# Side-chain substitutions in a minibinder against an LprI family protein

The target was a lysozyme inhibitor LprI family protein from Erwiniaceae: MRVIFYSIVLFFSSNALCYEMNDYDSIEKLKSLSPNSCQDIHNDDGYLGYLSCTEKVYNDSDRLLQSKLKKFSDKIDKLEDIDISTSFKKYQDQWLKYRISKCNFIASSANKGSDAHNHLYQLCSLIENYNRIAFFDQPLPVS

The starting design was a helical minibinder of 83 residues: MSRAEEMRALGRDLAREALRTGDFEPPPSLVAKARSLADFVIFMDGVEQIAREAAAAGKLTPEDERAFKRFAQEFYRRFRASR

The predicted pose of the binder on its target:
């Protein structure tokens, strides 16, 4: 019993976030996350290739998020409970505000309008998008 | 002066020195200064600013452009390895 409980606790403790921004500091890592976004960019394209691949993955992650959001919203609406649907819409609106606020903070160490600022904002945003997509892929948390 | 201003200025200074001397190898001690992804990308923004300015002024040869690409690749590779 003690060994089983310890194993269960360890698994729950490790599940807080799936993706971290600092793990995606290379073209290889971005491709592992989104294999089709920057197929024409090679690992030896260097830093400029990394910036370009980041932008492509960011744009694709936003499209994927919208698709997953629609699918999840449709499942929520099929419950035919206006309080649940209204609560989810509010939750999603607050999540978007959270993402924008977080990623502006992360990018704030770089001058607005710079490539560094744009990159930090995009990388932060795509990581948040993939974490949100993972949430939408789980079984409905309400019924 | 903010950390970001210091990192960008360091990137500009190193790029100017590289153009002046023809030495496009990043020193290991410079890699240690980039303590985060943010530090690294802001440093590279400074490097890229100088490369762009030199190109606009007609002072960047095709060999210099290739050397800056190699510099960026090497610094990026060393930064990743130091993590």
């Amino acid at each position: 019993m003690r060994v089983i409980f310890y194993s269960i606790v360890l698994f729950f403790s490790s599940n807080a976030l799936c993706y971290e921004m600092n793990d995606y500091d290379s073209i290889e890592k971005l491709k592992s996350l989104s294999p089709n976004s920057c197929q024409d960019i090679h690992n030896d394209d260097g830093y400029l290739g990394y910036l370009s691949c980041t932008e492509k993955v960011y744009n694709d992650s936003d499209r994927l998020l919208q698709s997953k959001l629609k699918k999840f919203s449709d499942k929520i609406d099929k419950l035919e409970d206006i309080d649940i649907s209204t609560s989810f819409k509010k939750y999603q609106d607050q999540w978007l505000k959270y993402r924008i606020s977080k990623c502006n903070f992360i990018a704030s160490s770089a001058n607005k309008g710079s490539d560094a600022h744009n990159h930090l904002y995009q990388l932060c945003s795509l990581i948040e998008n993939y974490n949100r997509i993972a949430f939408f892929d789980q079984p409905l948390p309400v019924s | 002066m903010s950390r970001a201003e210091e990192m960008r200025a360091l990137g500009r200074d190193l790029a100017r020195e590289a153009l002046r001397t023809g030495d496009f190898e990043p020193p290991p001690s410079l890699v240690a200064k980039a303590r985060s992804l943010a530090d690294f990308v802001i440093f590279m923004d400074g490097v890229e600013q100088i490369a762009r300015e030199a190109a606009a002024a007609g002072k960047l040869t095709p060999e210099d452009e290739r050397a800056f690409k190699r510099f960026a690749q090497e610094f990026y590779r060393r930064f990743r390895a130091s993590r």

The site on the target had two sides, one formed by Asp25 to Ile27 and Asn43 to Tyr50, the other by residues from Ile106 to Leu120. Binder helix 3 reached across both, while helix 4 lay against the first. All structures and outcomes described here came from computational prediction and assessment of the interface, not from measurement. Each mutant was made from, and compared with, the best design at that point, called the parent.

## Helices 3 and 4 across the site

The first substitution, Ile42→Val, shortened a helix 3 side chain that rested on target Ser109 and Ala110. It left predicted binding essentially unchanged, and the parent was kept. Valine still reached target Ala110, suggesting that the contact with Ser109 contributed little.

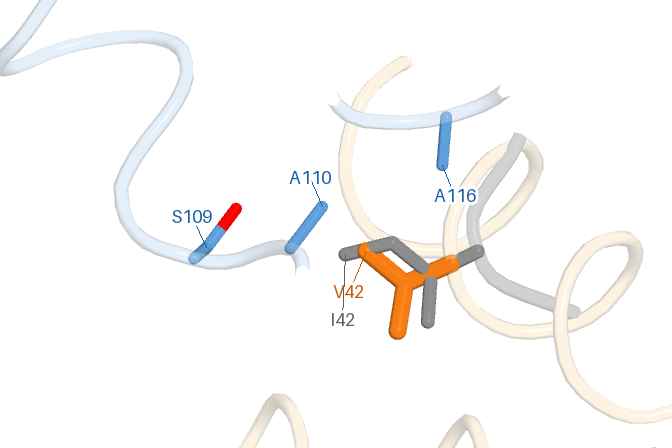
Ile42→Val beside target Ser109, Ala110 and Ala116, with the old side chain gray, the new one orange and target residues blue. Here and below, any dashes link polar atoms that lie close in one sampled model; some don't hold up in repeat predictions, and the text doesn't count them.

Leu37→Glu and Asp45→His were made together. Binder Leu37 had grazed a patch including target Tyr50 and Leu123, while binder Asp45 lay on target Ala116, near the like charge of Asp115. Relative to the parent, the pair weakened the predicted association. The complex could not be modelled reliably, so contacts offered no explanation.

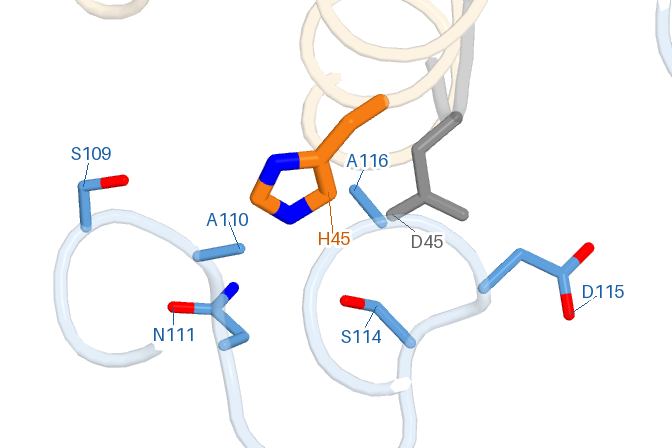
Asp45→His near target Asn111, Ser114, Asp115 and Ala116.

Phe40→Tyr added a hydroxyl to a helix 3 ring that leaned on target Tyr47. The prediction indicated no real difference in affinity. Tyrosine found no steady partner and the binder shifted, its Asp45 now hydrogen bonding to target Tyr47 and the Ala116 backbone. These gains may have offset the contacts lost by binder Ala4 and Tyr76.

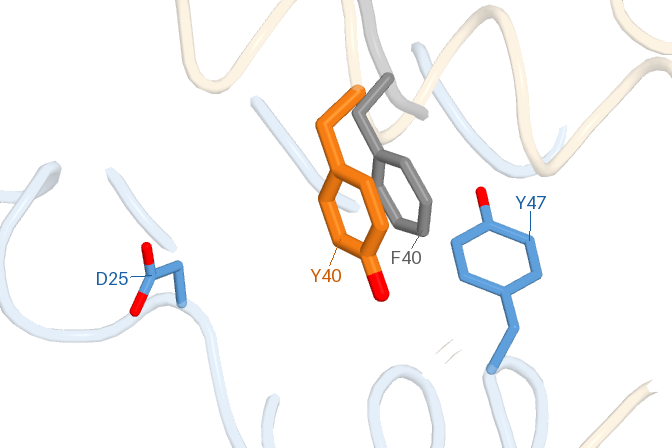
Phe40→Tyr with target Asp25 and Tyr47.

Ala38→Val was combined with Tyr76→Arg. Ala38, on helix 3, had touched target Leu120; Tyr76, on helix 4, had lain against target Tyr50 and hydrogen bonded to the backbone of Asp25 and Ser26. The mutant was predicted to bind less tightly than the parent. No dependable binding geometry emerged, and neither substitution could be singled out.

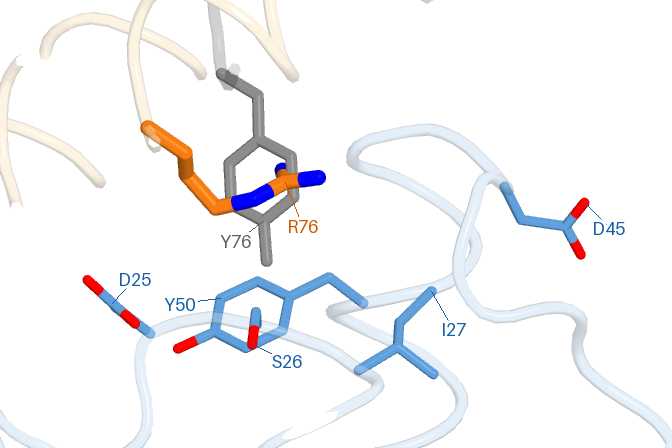
Tyr76→Arg with target Asp25, Ser26, Ile27 and Tyr50.

Met44→Glu put a charge at a helix 3 position that contacted target Tyr47. Computed affinity seemed to stay where it was. Glutamate also rested on the ring, its methylene groups perhaps standing in for those of methionine.

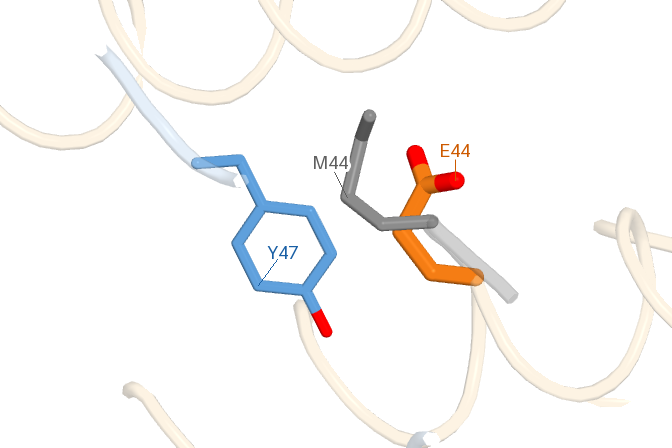
Met44→Glu beside target Tyr47.

Arg80→Met replaced a helix 4 residue that touched target Ser26 and formed a salt bridge with target Glu28. Predicted binding hardly moved, so the starting design remained the parent. Methionine settled against target Asp25 and Ser26; either the salt bridge was worth little or this packing made up for it.

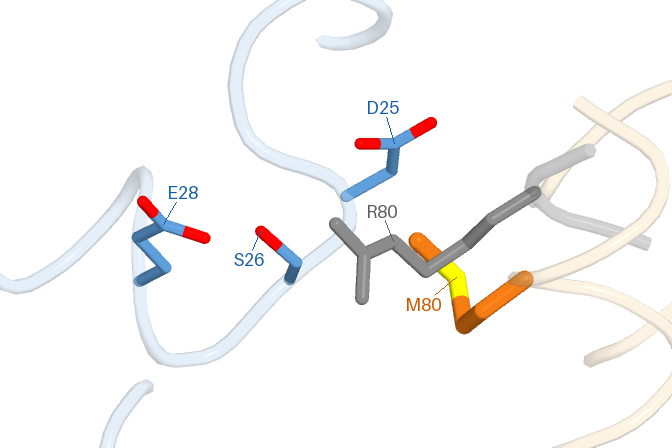
Arg80→Met with target Asp25, Ser26 and Glu28.

## The surface around target Ser109

Ala38→Arg exchanged the methyl group beside target Leu120 for a long, charged side chain. It greatly strengthened the predicted association, and this mutant became the parent. Arginine hydrogen bonded to target Ser109 and the backbone of Ile106, while binder Lys69 gained contact with target Leu48. Its length probably carried hydrogen-bond donors to polar groups that alanine could not engage.

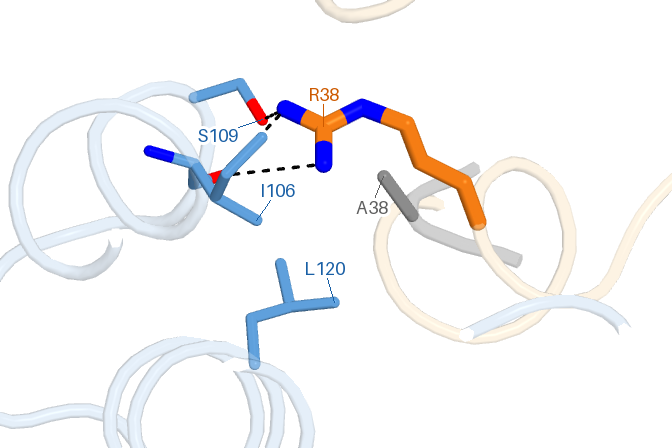
Ala38→Arg with target Ile106, Ser109 and Leu120.

Ala4→Lys enlarged a helix 1 residue that now only brushed target Ser109. The prediction pointed to a large loss of affinity. Lysine made fuller contact with that serine, while binder Gln73 switched its hydrogen bonding from the backbone of target Asp44 to that of target Asp45 and Tyr47. The extra bulk may have altered how the whole binder sat.

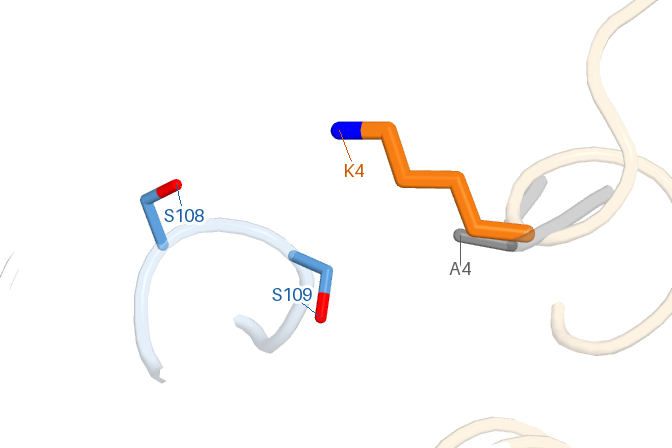
Ala4→Lys beside target Ser108 and Ser109.

## Helix 4 and the segment around target Gly46

Lys69→Arg and Tyr76→Arg both changed helix 4. Lys69 had touched target Leu48, and Tyr76 had nestled among target Gly46, Tyr47 and Tyr50 while bonding to the Asp25 backbone. The modelled complex was far less tight than the parent's. Both arginines kept those partners, but binder Gln73 and Arg80 lost hydrogen bonds. A charged group may be a poor replacement for the ring at 76, although that substitution was never tested alone.

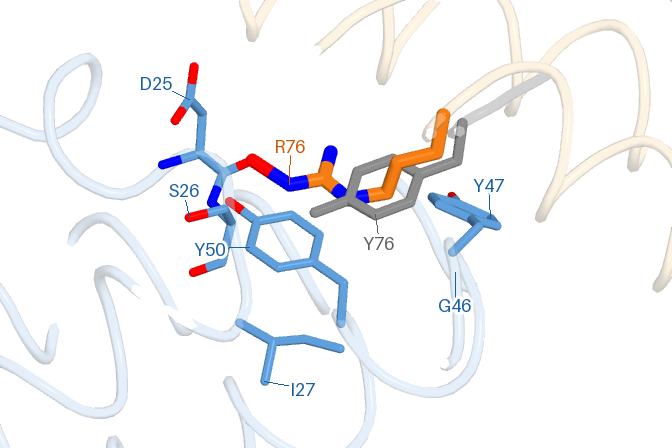
Tyr76→Arg among target Asp25, Gly46, Tyr47 and Tyr50.

Gln73→Asn removed a methylene from a side chain that touched target Gly46 and hydrogen bonded to the Asp44 backbone. Predicted affinity came out much higher, and Asn73 joined Arg38 in the parent. Asparagine fitted against target Gly46 and Leu48 and bonded to the backbone of Tyr47 and Leu48. The shorter amide probably matched this stretch of main chain more closely, with less flexibility to lose on binding.

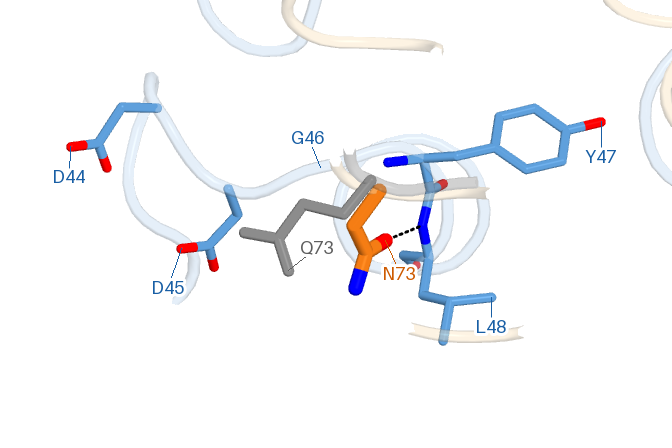
Gln73→Asn alongside target Asp44 to Leu48.

## The flanks near target Asp115 and Asp25

Glu48→His was paired with Arg77→His. Glu48, on helix 3, had contacted target Ser114 and Asp115, bonding to the latter's backbone despite their like charges; Arg77, on helix 4, had touched target Gly46 and bonded to the Asp44 backbone. The pair pushed predicted binding sharply downward. His48 turned to target Tyr47, His77 made no lasting contact, and binder Arg38 and Asp45 lost bonds to the target backbone. The cost probably reflected this widespread loss of hydrogen bonding.

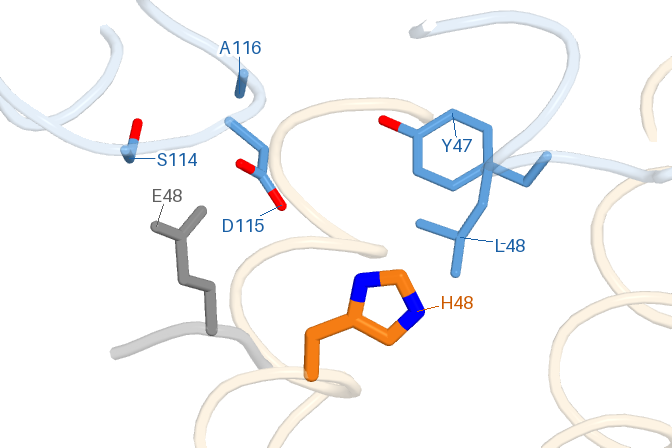
Glu48→His with target Tyr47, Ser114 and Asp115.

Arg8→Gln and Arg80→Asn each removed a positive charge. Arg8, on helix 1, had bonded to the backbone of target Ser109, and Arg80 now formed a salt bridge with target Asp25, close to target Lys29. Relative to the parent, the computed association was about the same, and neither substitution was kept. Both amides only skimmed the target, suggesting that neither arginine was essential.

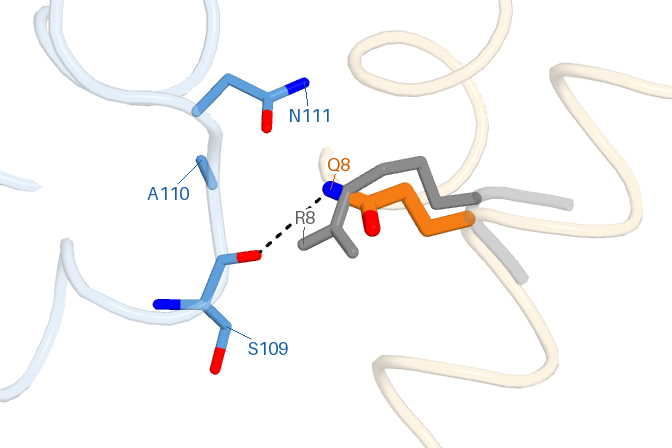
Arg8→Gln near target Ser109, Ala110 and Asn111.

Leu37→Arg and Glu48→Lys made helix 3 more positive. Leu37 had rested on target Asp25 and Tyr50, and Glu48 on target Ser114 and Asp115. The predicted result was a large drop in affinity. Yet Arg37 hydrogen bonded to target Met21 and Asn22, and Lys48 formed a salt bridge with target Asp115. Binder Asp45, however, lost its hold on target Ala110 and Asn111, which may have outweighed the new pairings.

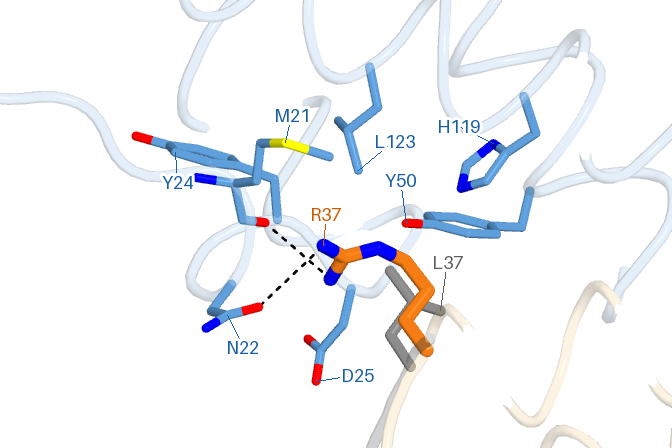
Leu37→Arg with target Met21, Asn22, Tyr50, His119 and Leu123.

## The surroundings of target Tyr47

Tyr76→Val removed the ring that lay among target Gly46, Tyr47 and Tyr50, along with its bond to the Asp25 backbone. The mutant was predicted to bind far less tightly than the parent. Valine still touched target Gly46 and Tyr47 but fell short of Tyr50, and binder Arg80 lost its salt bridge. The position appeared to need the reach and broad face of tyrosine.

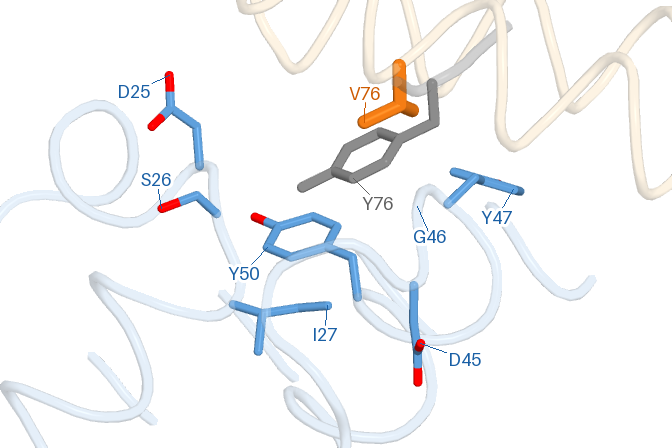
Tyr76→Val among target Asp25, Gly46, Tyr47 and Tyr50.

Arg38→Leu and Phe40→Asp replaced, respectively, the residue bonded to target Ile106 and Ser109 and a ring resting on target Tyr47. Computed affinity was left much lower. Leucine touched target Leu120, as alanine had, and aspartate had no stable partner. Losing the arginine's hydrogen bonds was a likely cause, given the effect of Ala38→Arg, but the charge at 40 may also have contributed.

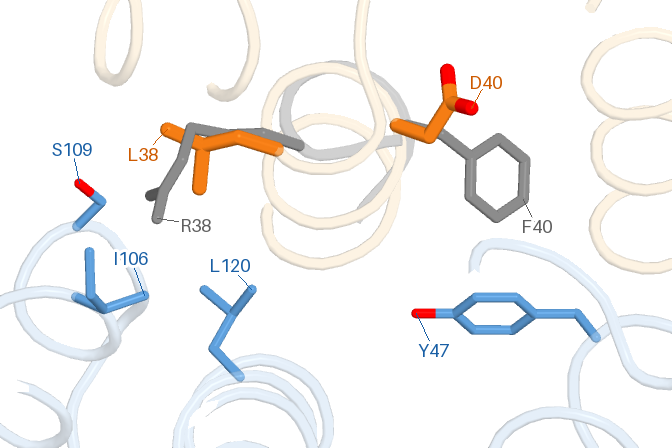
Arg38→Leu and Phe40→Asp with target Tyr47, Ile106, Ser109 and Leu120.

Ala72→Thr enlarged a helix 4 residue lying against target Tyr47. It pushed predicted binding downward, and the parent was retained. Threonine touched the same ring, so the contacts did not explain the loss; a β-branched side chain may simply have suited the helix less well.

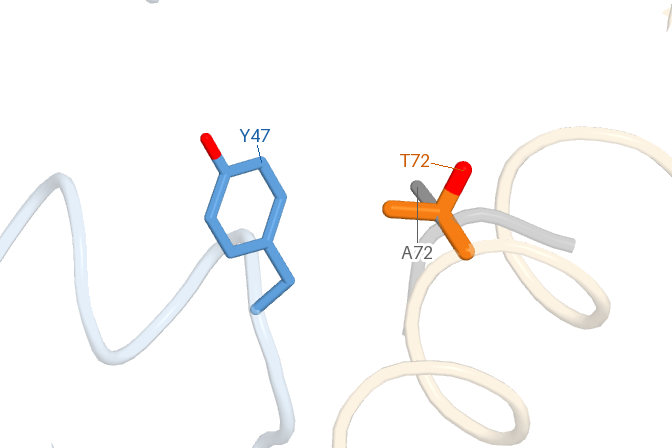
Ala72→Thr beside target Tyr47.

Phe40→Val was combined with Arg80→Gln. Phe40 had contacted target Tyr47, and Arg80 had paired with target Asp25 near the like charge of Lys29. Relative to the parent, the predicted association strengthened, and both substitutions were carried forward. Valine kept the Tyr47 contact, glutamine bonded to the target Asp25 backbone, and binder Tyr76 moved its hydrogen bond to the backbone of target Ile27. This rearrangement may have mattered more than relief of repulsion, since other neutral residues at 80 had brought no gain, but neither substitution could be credited alone.

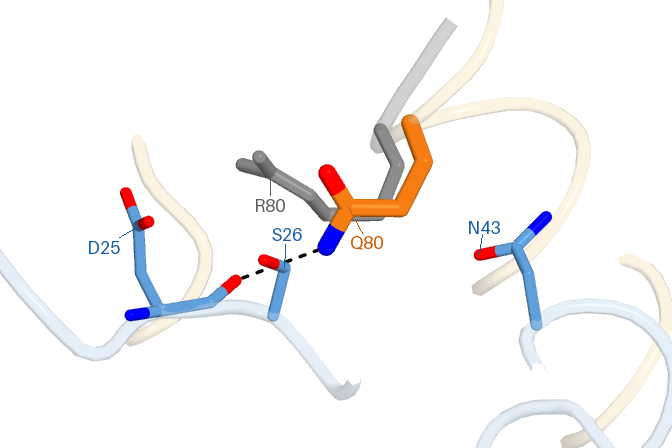
Arg80→Gln with target Asp25, Ser26 and Asn43.

## The interface as a whole

The best design carried Ala38→Arg, Phe40→Val, Gln73→Asn and Arg80→Gln. Its interface was modelled with confidence, and its predicted binding was far stronger than that of the starting design.

Its sequence was: MSRAEEMRALGRDLAREALRTGDFEPPPSLVAKARSLRDVVIFMDGVEQIAREAAAAGKLTPEDERAFKRFANEFYRRFQASR

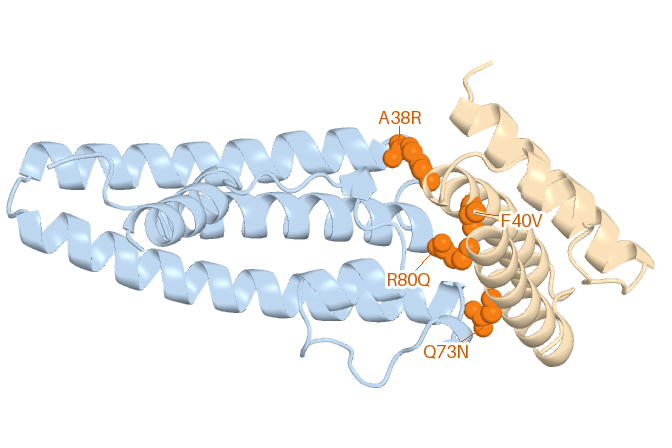
The final complex, with the target pale blue, the binder pale orange and side chains that differ from the start as orange spheres.

The predictions favored a binder that hydrogen bonded to the target's backbone on both sides of the site. The clearest preferences were a long donor, arginine, at 38 for target Ile106 and Ser109; a short amide, asparagine, at 73 for target Tyr47 and Leu48; and tyrosine at 76, spanning target Ile27, Tyr47 and Tyr50. Binder Leu37, Val41 and Ile42 supplied nonpolar packing, with a small alanine preferred at 72. Binder Asp45, Glu48 and Arg77 added polar contacts that seemed worth keeping, though they were changed only in double mutants. Positions 8, 42 and 44 tolerated the substitutions tried, and valine at 40 with glutamine at 80 was favored as a pair.

The predictions argued against lysine at 4, threonine at 72 and loss of the ring at 76. They also gave no support to adding positive charge merely because the site was acidic: a new salt bridge or a longer list of contacts could accompany much weaker predicted binding when existing hydrogen bonds were lost.